# Substitutions in a minibinder against a Streptomyces 3-oxoacyl-[acyl-carrier protein] reductase

The target is a Streptomyces 3-oxoacyl-[acyl-carrier protein] reductase, possibly one domain of it. The site comprises a strand, its flanking loops and a neighboring, largely nonpolar helix.

Target sequence: MVERRWGRIVNIGSVNARAGRTNLVAYSTAKAGLLGLTRSLARELGPYGICVNTVMPGAIQVEAENTLPAQHRARPEDQIKRQCVPRRGRPEDVAALVAFLVGPSASFITGQSVHVDGGWLLH

Starting binder, 70 residues: GLLIFQIRLRGGRPIIIIVDTDGDPDADEAAAAIIEVVAKILEEEFKKRNDEEDDDDDDDDDLDFSVFNF

A model of the two together, with the target as the first chain:
Amino acid sequence: MVERRWGRIVNIGSVNARAGRTNLVAYSTAKAGLLGLTRSLARELGPYGICVNTVMPGAIQVEAENTLPAQHRARPEDQIKRQCVPRRGRPEDVAALVAFLVGPSASFITGQSVHVDGGWLLH
Amino acid sequence: GLLIFQIRLRGGRPIIIIVDTDGDPDADEAAAAIIEVVAKILEEEFKKRNDEEDDDDDDDDDLDFSVFNF
């Protein structure tokens, strides 16, 4: 990467969108650390043509048949009420941004963090 | 845990994708699904470029995918 003077690094934060079941202090601390890492790497690696960004997924649906009993999981309708986009997130929603960020058209985007969460965690 | 995916684009240009899974099996599954779709998108982009620039399968535009678990 450094010798070729070209590269892409994408950090994908926690894809488990059970933040309502997770300690908000721990989540906020981990997020701040990841942002600091992203910015520091972008600054150090930028002169080598390497872009470093972070993608923060929201609640992502993985499999309908891969379900636990309803009493053991957050209800989808409750999560949808917490976000701006009125549907469950899908892997494709996150992957589209990741594919763009690692492509040739993203050469001026570095040190950034983007939430792909349907507007759930507005900051 | 961390999962590190390395993808090499045409000309050996490296892409590194790092995923923080929190040790949650559902997060592992979601991460794998996201990476699978990313790989599909990148493969389709290579196919489109090959069709437009070169009609042979002998070119430097290949996708090399590696997975490292830490």

The binder's second strand pairs with target Arg8, Val10 and Ile12, while its helix covers the surface from Pro91 to Val102. Each step makes substitutions in the template, the best binder so far. All structures and binding effects here are a prediction model's presumably reasonable estimates, and none is measured.

## The helix and its surroundings

Step 1 combines L9H, D26L and L63V. Binder Leu9, in the first strand, grazes target Trp6 and Val102, helical Asp26 grazes target Arg18, and loop residue Leu63 has no lasting contact. Predicted binding is essentially unchanged, and the template stays. Leu26 reaches target Ala64 and Glu65, while His9 and Val63 hold no contact, so gains and losses may cancel.

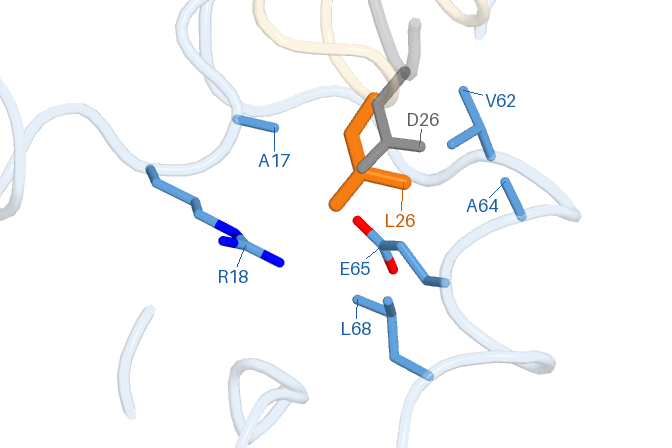
D26L near target Arg18, Ala64 and Glu65, with the old side chain gray, the new one orange and target residues blue. The close-ups each come from a single predicted structure, whose polar contacts are dashed; the text counts only contacts that most of the models share.

Step 2 makes E29M and V37L in the helix, where Glu29 touches target Val62, and Val37 touches target Glu92 and Ala95. The calculation is indifferent, so neither is kept. Met29 moves to target Ala64 and Leu37 adds Pro91, suggesting that both positions have some room.

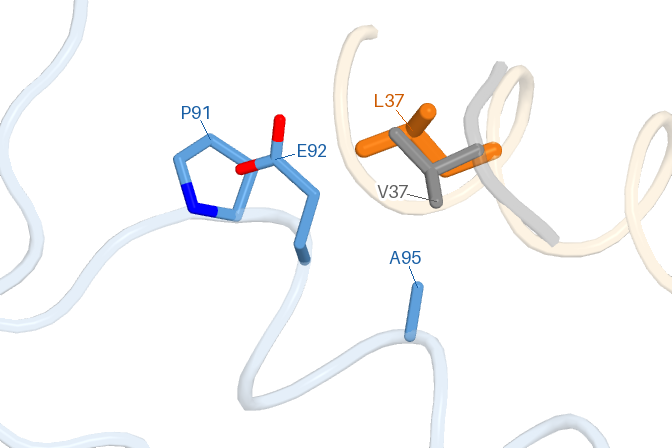
V37L beside target Pro91, Glu92 and Ala95.

## The paired strand and the middle of the helix

Step 3 joins R13V and I15M in the second strand with V37R. Binder Arg13 rests on target Trp6, Ile15 on Trp6, Arg8 and Val102, and Val37 on Glu92 and Ala95. The predicted effect is negative, and the template stands. The variant cannot be placed reliably; losing β-branching at 15 may loosen the strand, but no substitution is isolated.

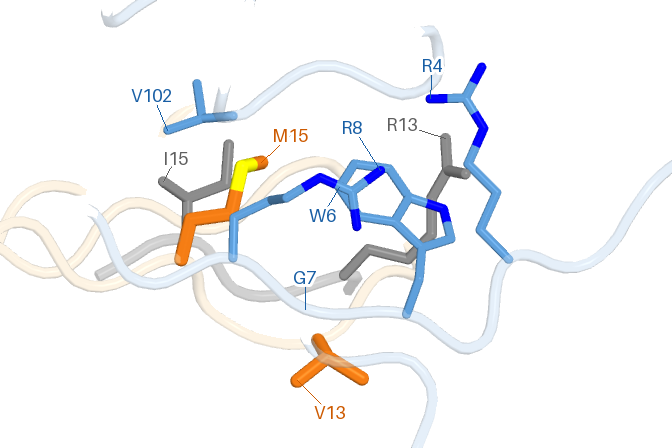
I15M and R13V near target Trp6, Arg8 and Val102.

Step 4 makes I15V and D20E. Binder Ile15 lies against target Trp6, Arg8 and Val102, and Asp20 pairs its backbone with target Ile12. The combination is predicted to strengthen binding and becomes the template. Val15 keeps the same partners and remains β-branched, which suits a strand. The longer Glu20 reaches target Gly13 and Ser14, hydrogen-bonding to the latter's backbone. Either could be responsible.

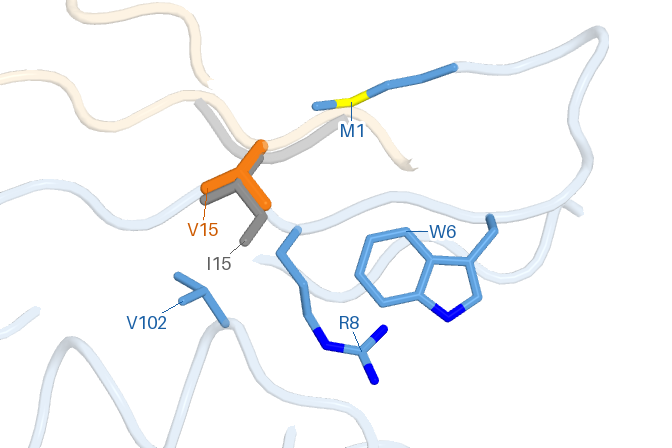
I15V among target Met1, Trp6, Arg8 and Val102.

Step 5 introduces I18E, A30V and I34V. Binder Ile18 pairs with target Val10 and Ile12 and touches Asn11. In the helix, Ala30 meets target Val15 and Ile60, and Ile34 meets Pro91, Val94 and Ala95. The calculation strongly disfavors the set, which is dropped. No dependable complex emerges. Charge in the strand, crowding at 30 and a cavity at 34 are all plausible causes.

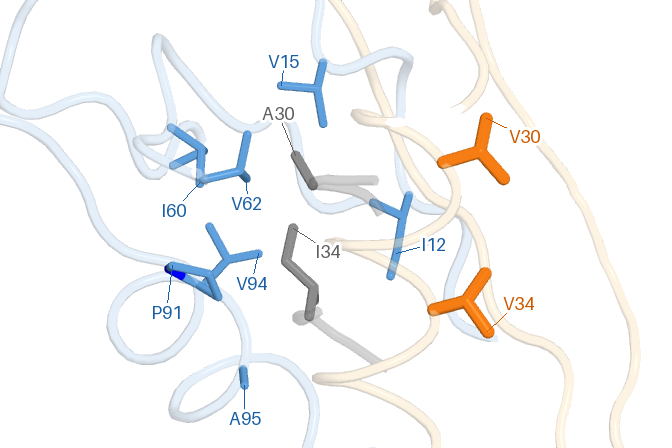
I34V and A30V, laid onto the earlier pose, near target Val15, Ile60, Pro91 and Val94.

Step 6 brings together E20Q, D24S and V37R. Binder Glu20 contacts target Ile12, Gly13 and Ser14, loop residue Asp24 forms a salt bridge with target Arg18, and Val37 touches Glu92 and Ala95. The predicted effect is neutral, leaving the template in place. Gln20 retains only its backbone pairing and the salt bridge disappears, so these polar side-chain contacts seem dispensable, unless new contacts between binder Glu29 and target Ala64 compensate. Arg37 keeps valine's partners, making it an unlikely sole cause in step 3.

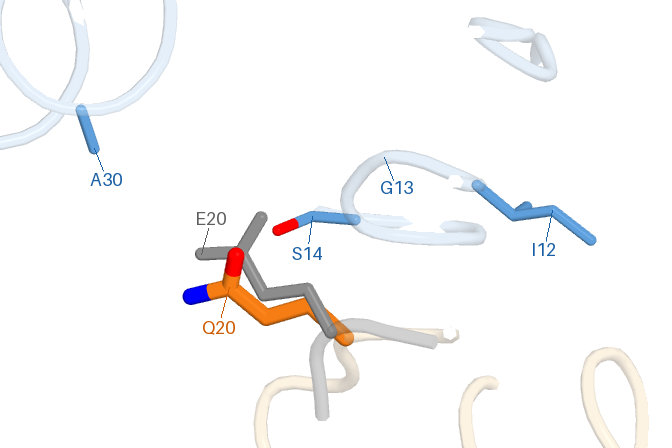
E20Q beside target Ile12, Gly13 and Ser14.

Step 7 tests D24H, A27P and I34T. Binder Asp24 bridges to target Arg18, helical Ala27 touches target Val15, and Ile34 covers Pro91, Val94 and Ala95. These are expected to hurt considerably and are discarded. The binding mode becomes uncertain. Threonine brings a hydroxyl to a nonpolar patch, and proline may distort the helix.

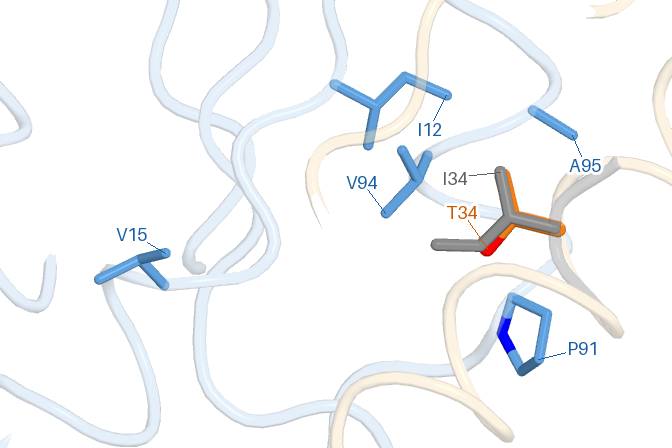
I34T near target Pro91, Val94 and Ala95.

Step 8 alters the second strand with I17N, I18L and E20F. Binder Ile17 leans on target Ile12, Ile18 pairs with Val10 and Ile12, and Glu20 contacts Ile12 through Ser14. Binding is predicted to weaken greatly, so the template is retained. The model finds no trustworthy placement. Replacing two β-branched residues, one with a polar side chain, may undermine the strand, and Phe20 may not fit.

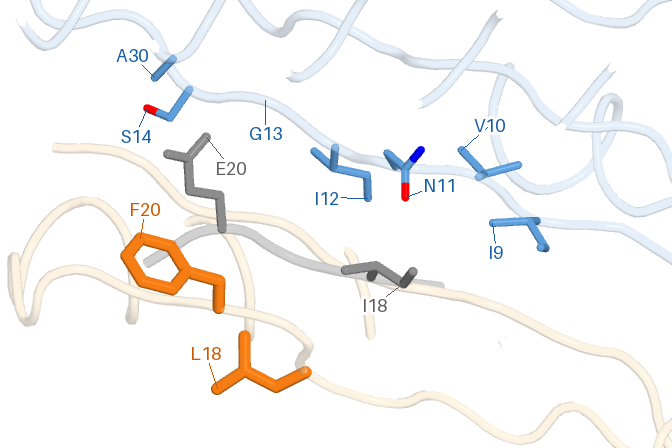
E20F and I18L along target Val10 to Ser14.

## Along the helix face

Step 9 combines I16M, A27I and I34F. Binder Ile16 touches target Met1 and pairs with Arg8 and Val10, Ala27 touches target Val15, and Ile34 covers Pro91, Val94 and Ala95. The calculation disfavors this variant, and it is set aside. Met16 loses Met1, Ile27 moves to target Asn16, and Phe34 gives up Ala95 while reaching target Val15, Pro57, Ile60 and Val62. The binder shifts, and its Glu20 loses the hydrogen bond to Ser14. The added bulk probably displaces the helix.

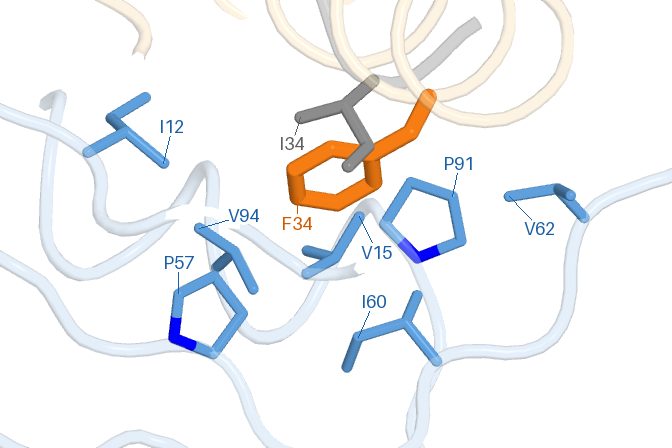
I34F, with the old binder laid onto the new pose, among target Val15, Pro57, Ile60, Val62, Pro91 and Val94.

Step 10 makes A33S, I41L and L42Q along the helix. Ala33 touches target Pro91, Ile41 touches Ala95 and Ala99, and Leu42 touches Val102. The trio is expected to hurt and is not adopted. All these contacts persist, and Gln42 adds a hydrogen bond to the target Ala99 backbone. That bond may not repay the cost of placing polar groups against nonpolar surface.

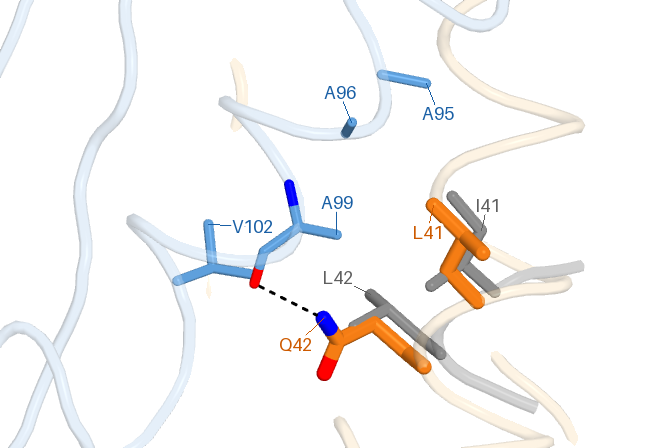
I41L and L42Q near target Ala95, Ala99 and Val102.

Step 11 introduces L2N, I16R and D26L. Binder Leu2 has no stable target partner, Ile16 touches target Met1 and pairs with Arg8 and Val10, and Asp26 now forms a salt bridge with target Arg18. The predicted effect is positive, and all three enter the template. Asn2 remains unengaged, Arg16 keeps the pairing without Met1, and Leu26 lies against Arg18 and Ala64. Nonpolar contact may replace the salt bridge well, but D26L was also in the neutral step 1, so its share is unclear.

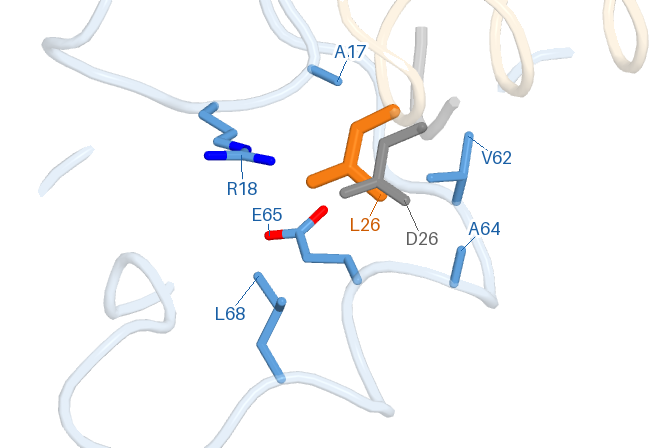
D26L beside target Arg18, Ala64, Glu65 and Leu68.

Step 12 makes R13E and V19I in the second strand, where Arg13 rests on target Trp6 and Val19 on target Ile12. No appreciable change in binding is predicted, and the template stays. Both partners are retained, suggesting that contact with Trp6 depends little on the charge at 13.

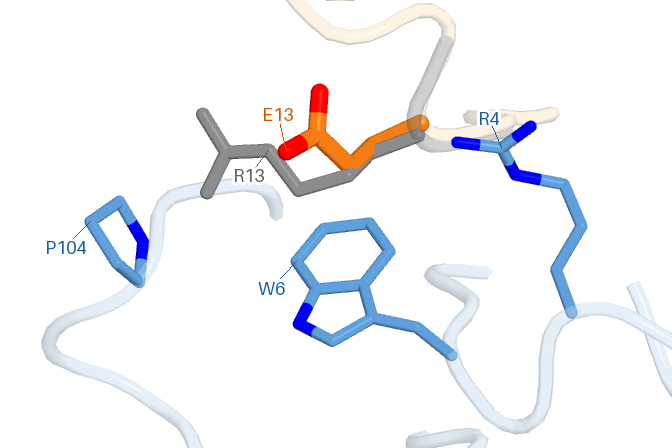
R13E near target Arg4, Trp6 and Pro104.

Step 13 tries A33E, V37I and I41L. Binder Ala33 touches target Pro91, Val37 touches Glu92 and Ala95, and Ile41 touches Ala95 and Ala99. The set is favored by the calculation and carried forward. Glu33 keeps Pro91 despite nearing the like charge of target Glu63. Ile37 adds Pro91, Leu41 centers on Ala99, and binder Val38 also reaches Ala99. A closer fit between the helices is plausible, although Leu37 gained Pro91 without net benefit in step 2, and I41L was in the disfavored step 10.

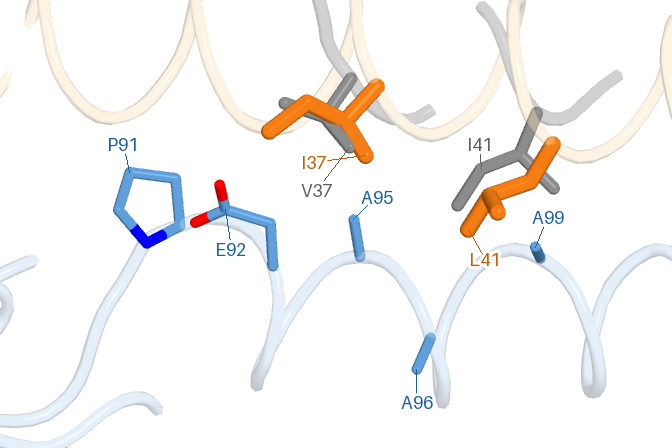
V37I and I41L facing target Pro91, Glu92, Ala95 and Ala99.

## The interface margins

Step 14 pairs I7V with E29A. Ile7, in the binder's first strand, makes no persistent target contact, and Glu29 only brushes target Ala64. Binding is predicted to weaken, and neither is kept. Their contacts hardly change, and although binder Ala27 loses target Val15, the interface offers no clear explanation.

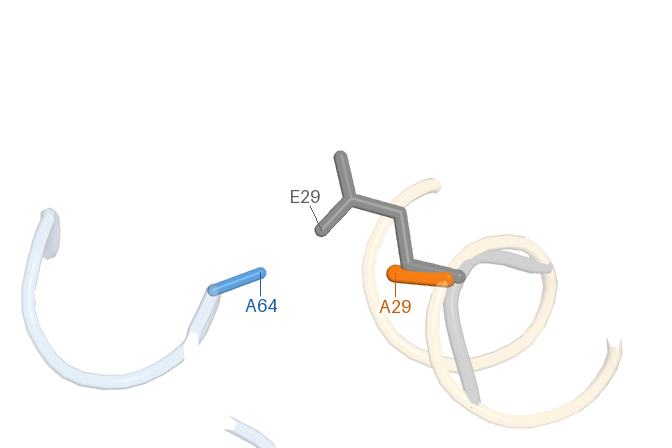
E29A beside target Ala64.

Step 15 applies L9F, D22R and R49E. Binder Leu9 now rests on target Trp6, loop residue Asp22 skims Ser14, and helical Arg49 skims Pro104. The predicted effect is strongly negative, so the template stands. Arg22 touches Ser14 and hydrogen-bonds to the target Val15 backbone, but Phe9 and Glu49 lose contact. Binder Gly11 and Gly12 also lose their backbone hydrogen bonds to target Arg4. Loosening this end of the strand probably outweighs the new bond.

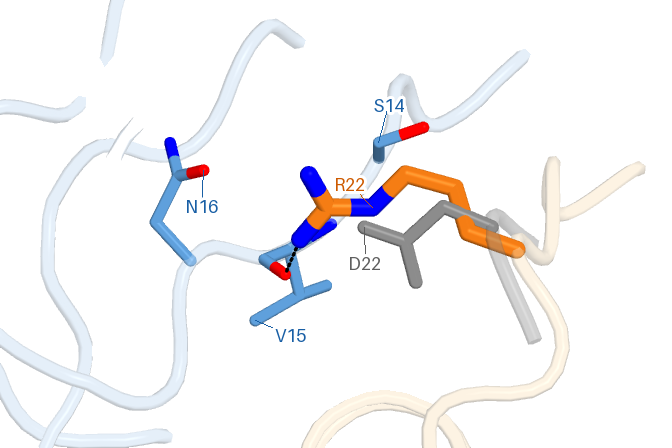
D22R near target Ser14, Val15 and Asn16.

Step 16 makes K48R in the helix and D56I and F70N in the tail, where none of the old residues consistently meets the target. The substitutions are expected to help and join the template. The new side chains are equally unengaged. Binder Pro14 gains contact with target Trp6 while Ala27 loses target Val15, which does not account for the result.

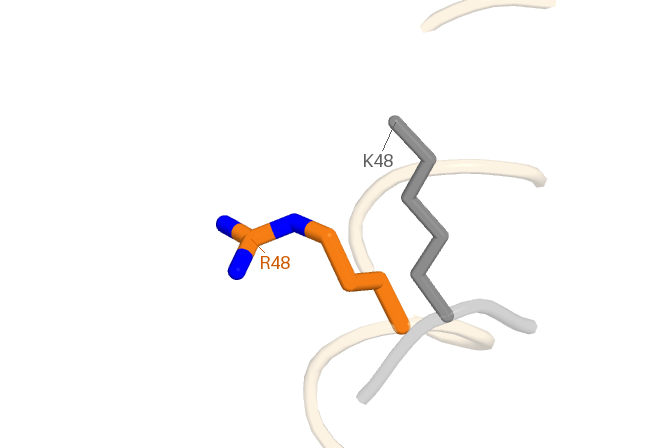
K48R, with no target residue close enough to draw.

Step 17 enlarges two helix residues with V38I and L42Y. Val38 sits against target Ala95, Val98 and Ala99, and Leu42 against Val102. The pair is predicted to weaken binding sharply and is dropped. Ile38 loses Ala99, while Tyr42 touches Ala99 and Val102 and hydrogen-bonds to the backbone of target Ala99 and Gly103. Crowding may be responsible; as in step 10, new hydrogen bonds at 42 bring no net gain.

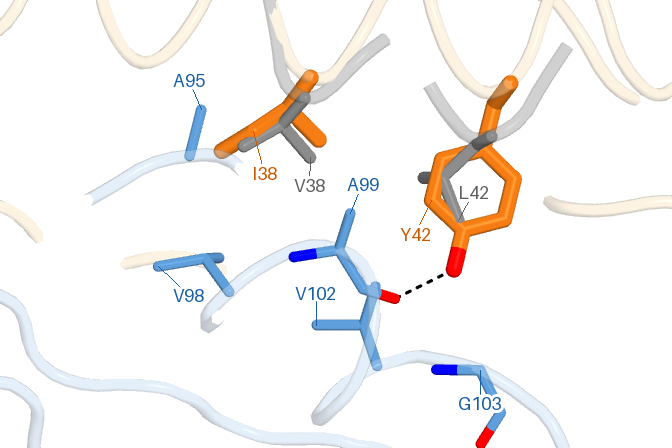
V38I and L42Y near target Ala95, Val98, Ala99, Val102 and Gly103.

Step 18 combines I18L and L26F. Binder Ile18 pairs with target Val10 and Ile12, and Leu26 now nestles among target Arg18, Ala64, Glu65 and Leu68. The calculation disfavors the pair, leaving the template unchanged. Leu18 preserves the backbone bonds, and Phe26 loses Glu65. Leucine's lower strand preference or a poorer fit of the ring could explain this.

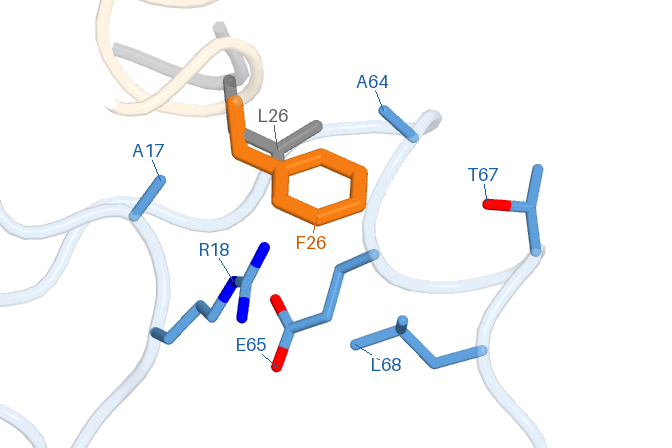
L26F among target Arg18, Ala64, Glu65 and Leu68.

## The whole interface

The best design comes from step 16 and carries L2N, I15V, I16R, D20E, D26L, A33E, V37I, I41L, K48R, D56I and F70N. Its interface is confidently modelled, and it is predicted to bind far better than the starting binder.

Final sequence: GNLIFQIRLRGGRPVRIIVETDGDPLADEAAAEIIEIVAKLLEEEFKRRNDEEDDIDDDDDDLDFSVFNN

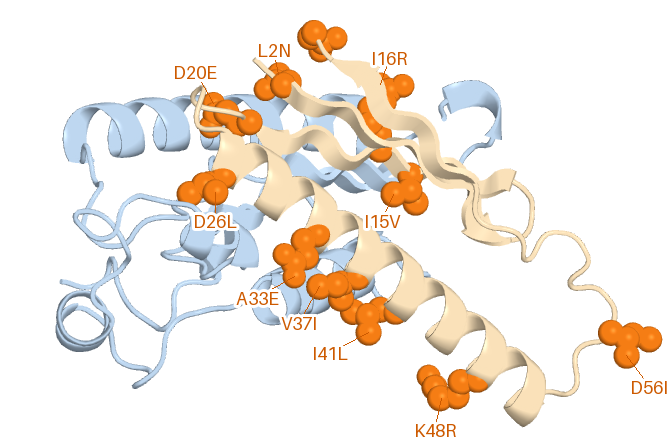
The final complex, with the target pale blue, the binder pale orange and side chains that differ from the start as orange spheres.

Because substitutions always came in groups, preferences at single positions remain inferences. The predictions favor a binder strand whose residues 14, 16, 18 and 20 pair with target Arg8, Val10 and Ile12, with β-branched nonpolar side chains at 15 and 17 to 19. They also favor keeping binder Leu9 against target Trp6, and Gly11 and Gly12 bonded to target Arg4.

On the binder helix, they favor mostly aliphatic side chains of modest size: Leu26 by target Arg18 and Ala64, Ala30 against target Val15, and Ile34, Ile37, Val38, Leu41 and Leu42 along the surface from Pro91 to Val102. Binder positions 13, 16, 33 and 37 appear to tolerate charge.

The calculation disfavors every variant that replaces binder Ile18, Ile34 or Leu42, and every one that introduces an aromatic ring at 26, 34 or 42. It gives little reason to trade well-fitted nonpolar contacts or strand pairing for extra hydrogen bonds.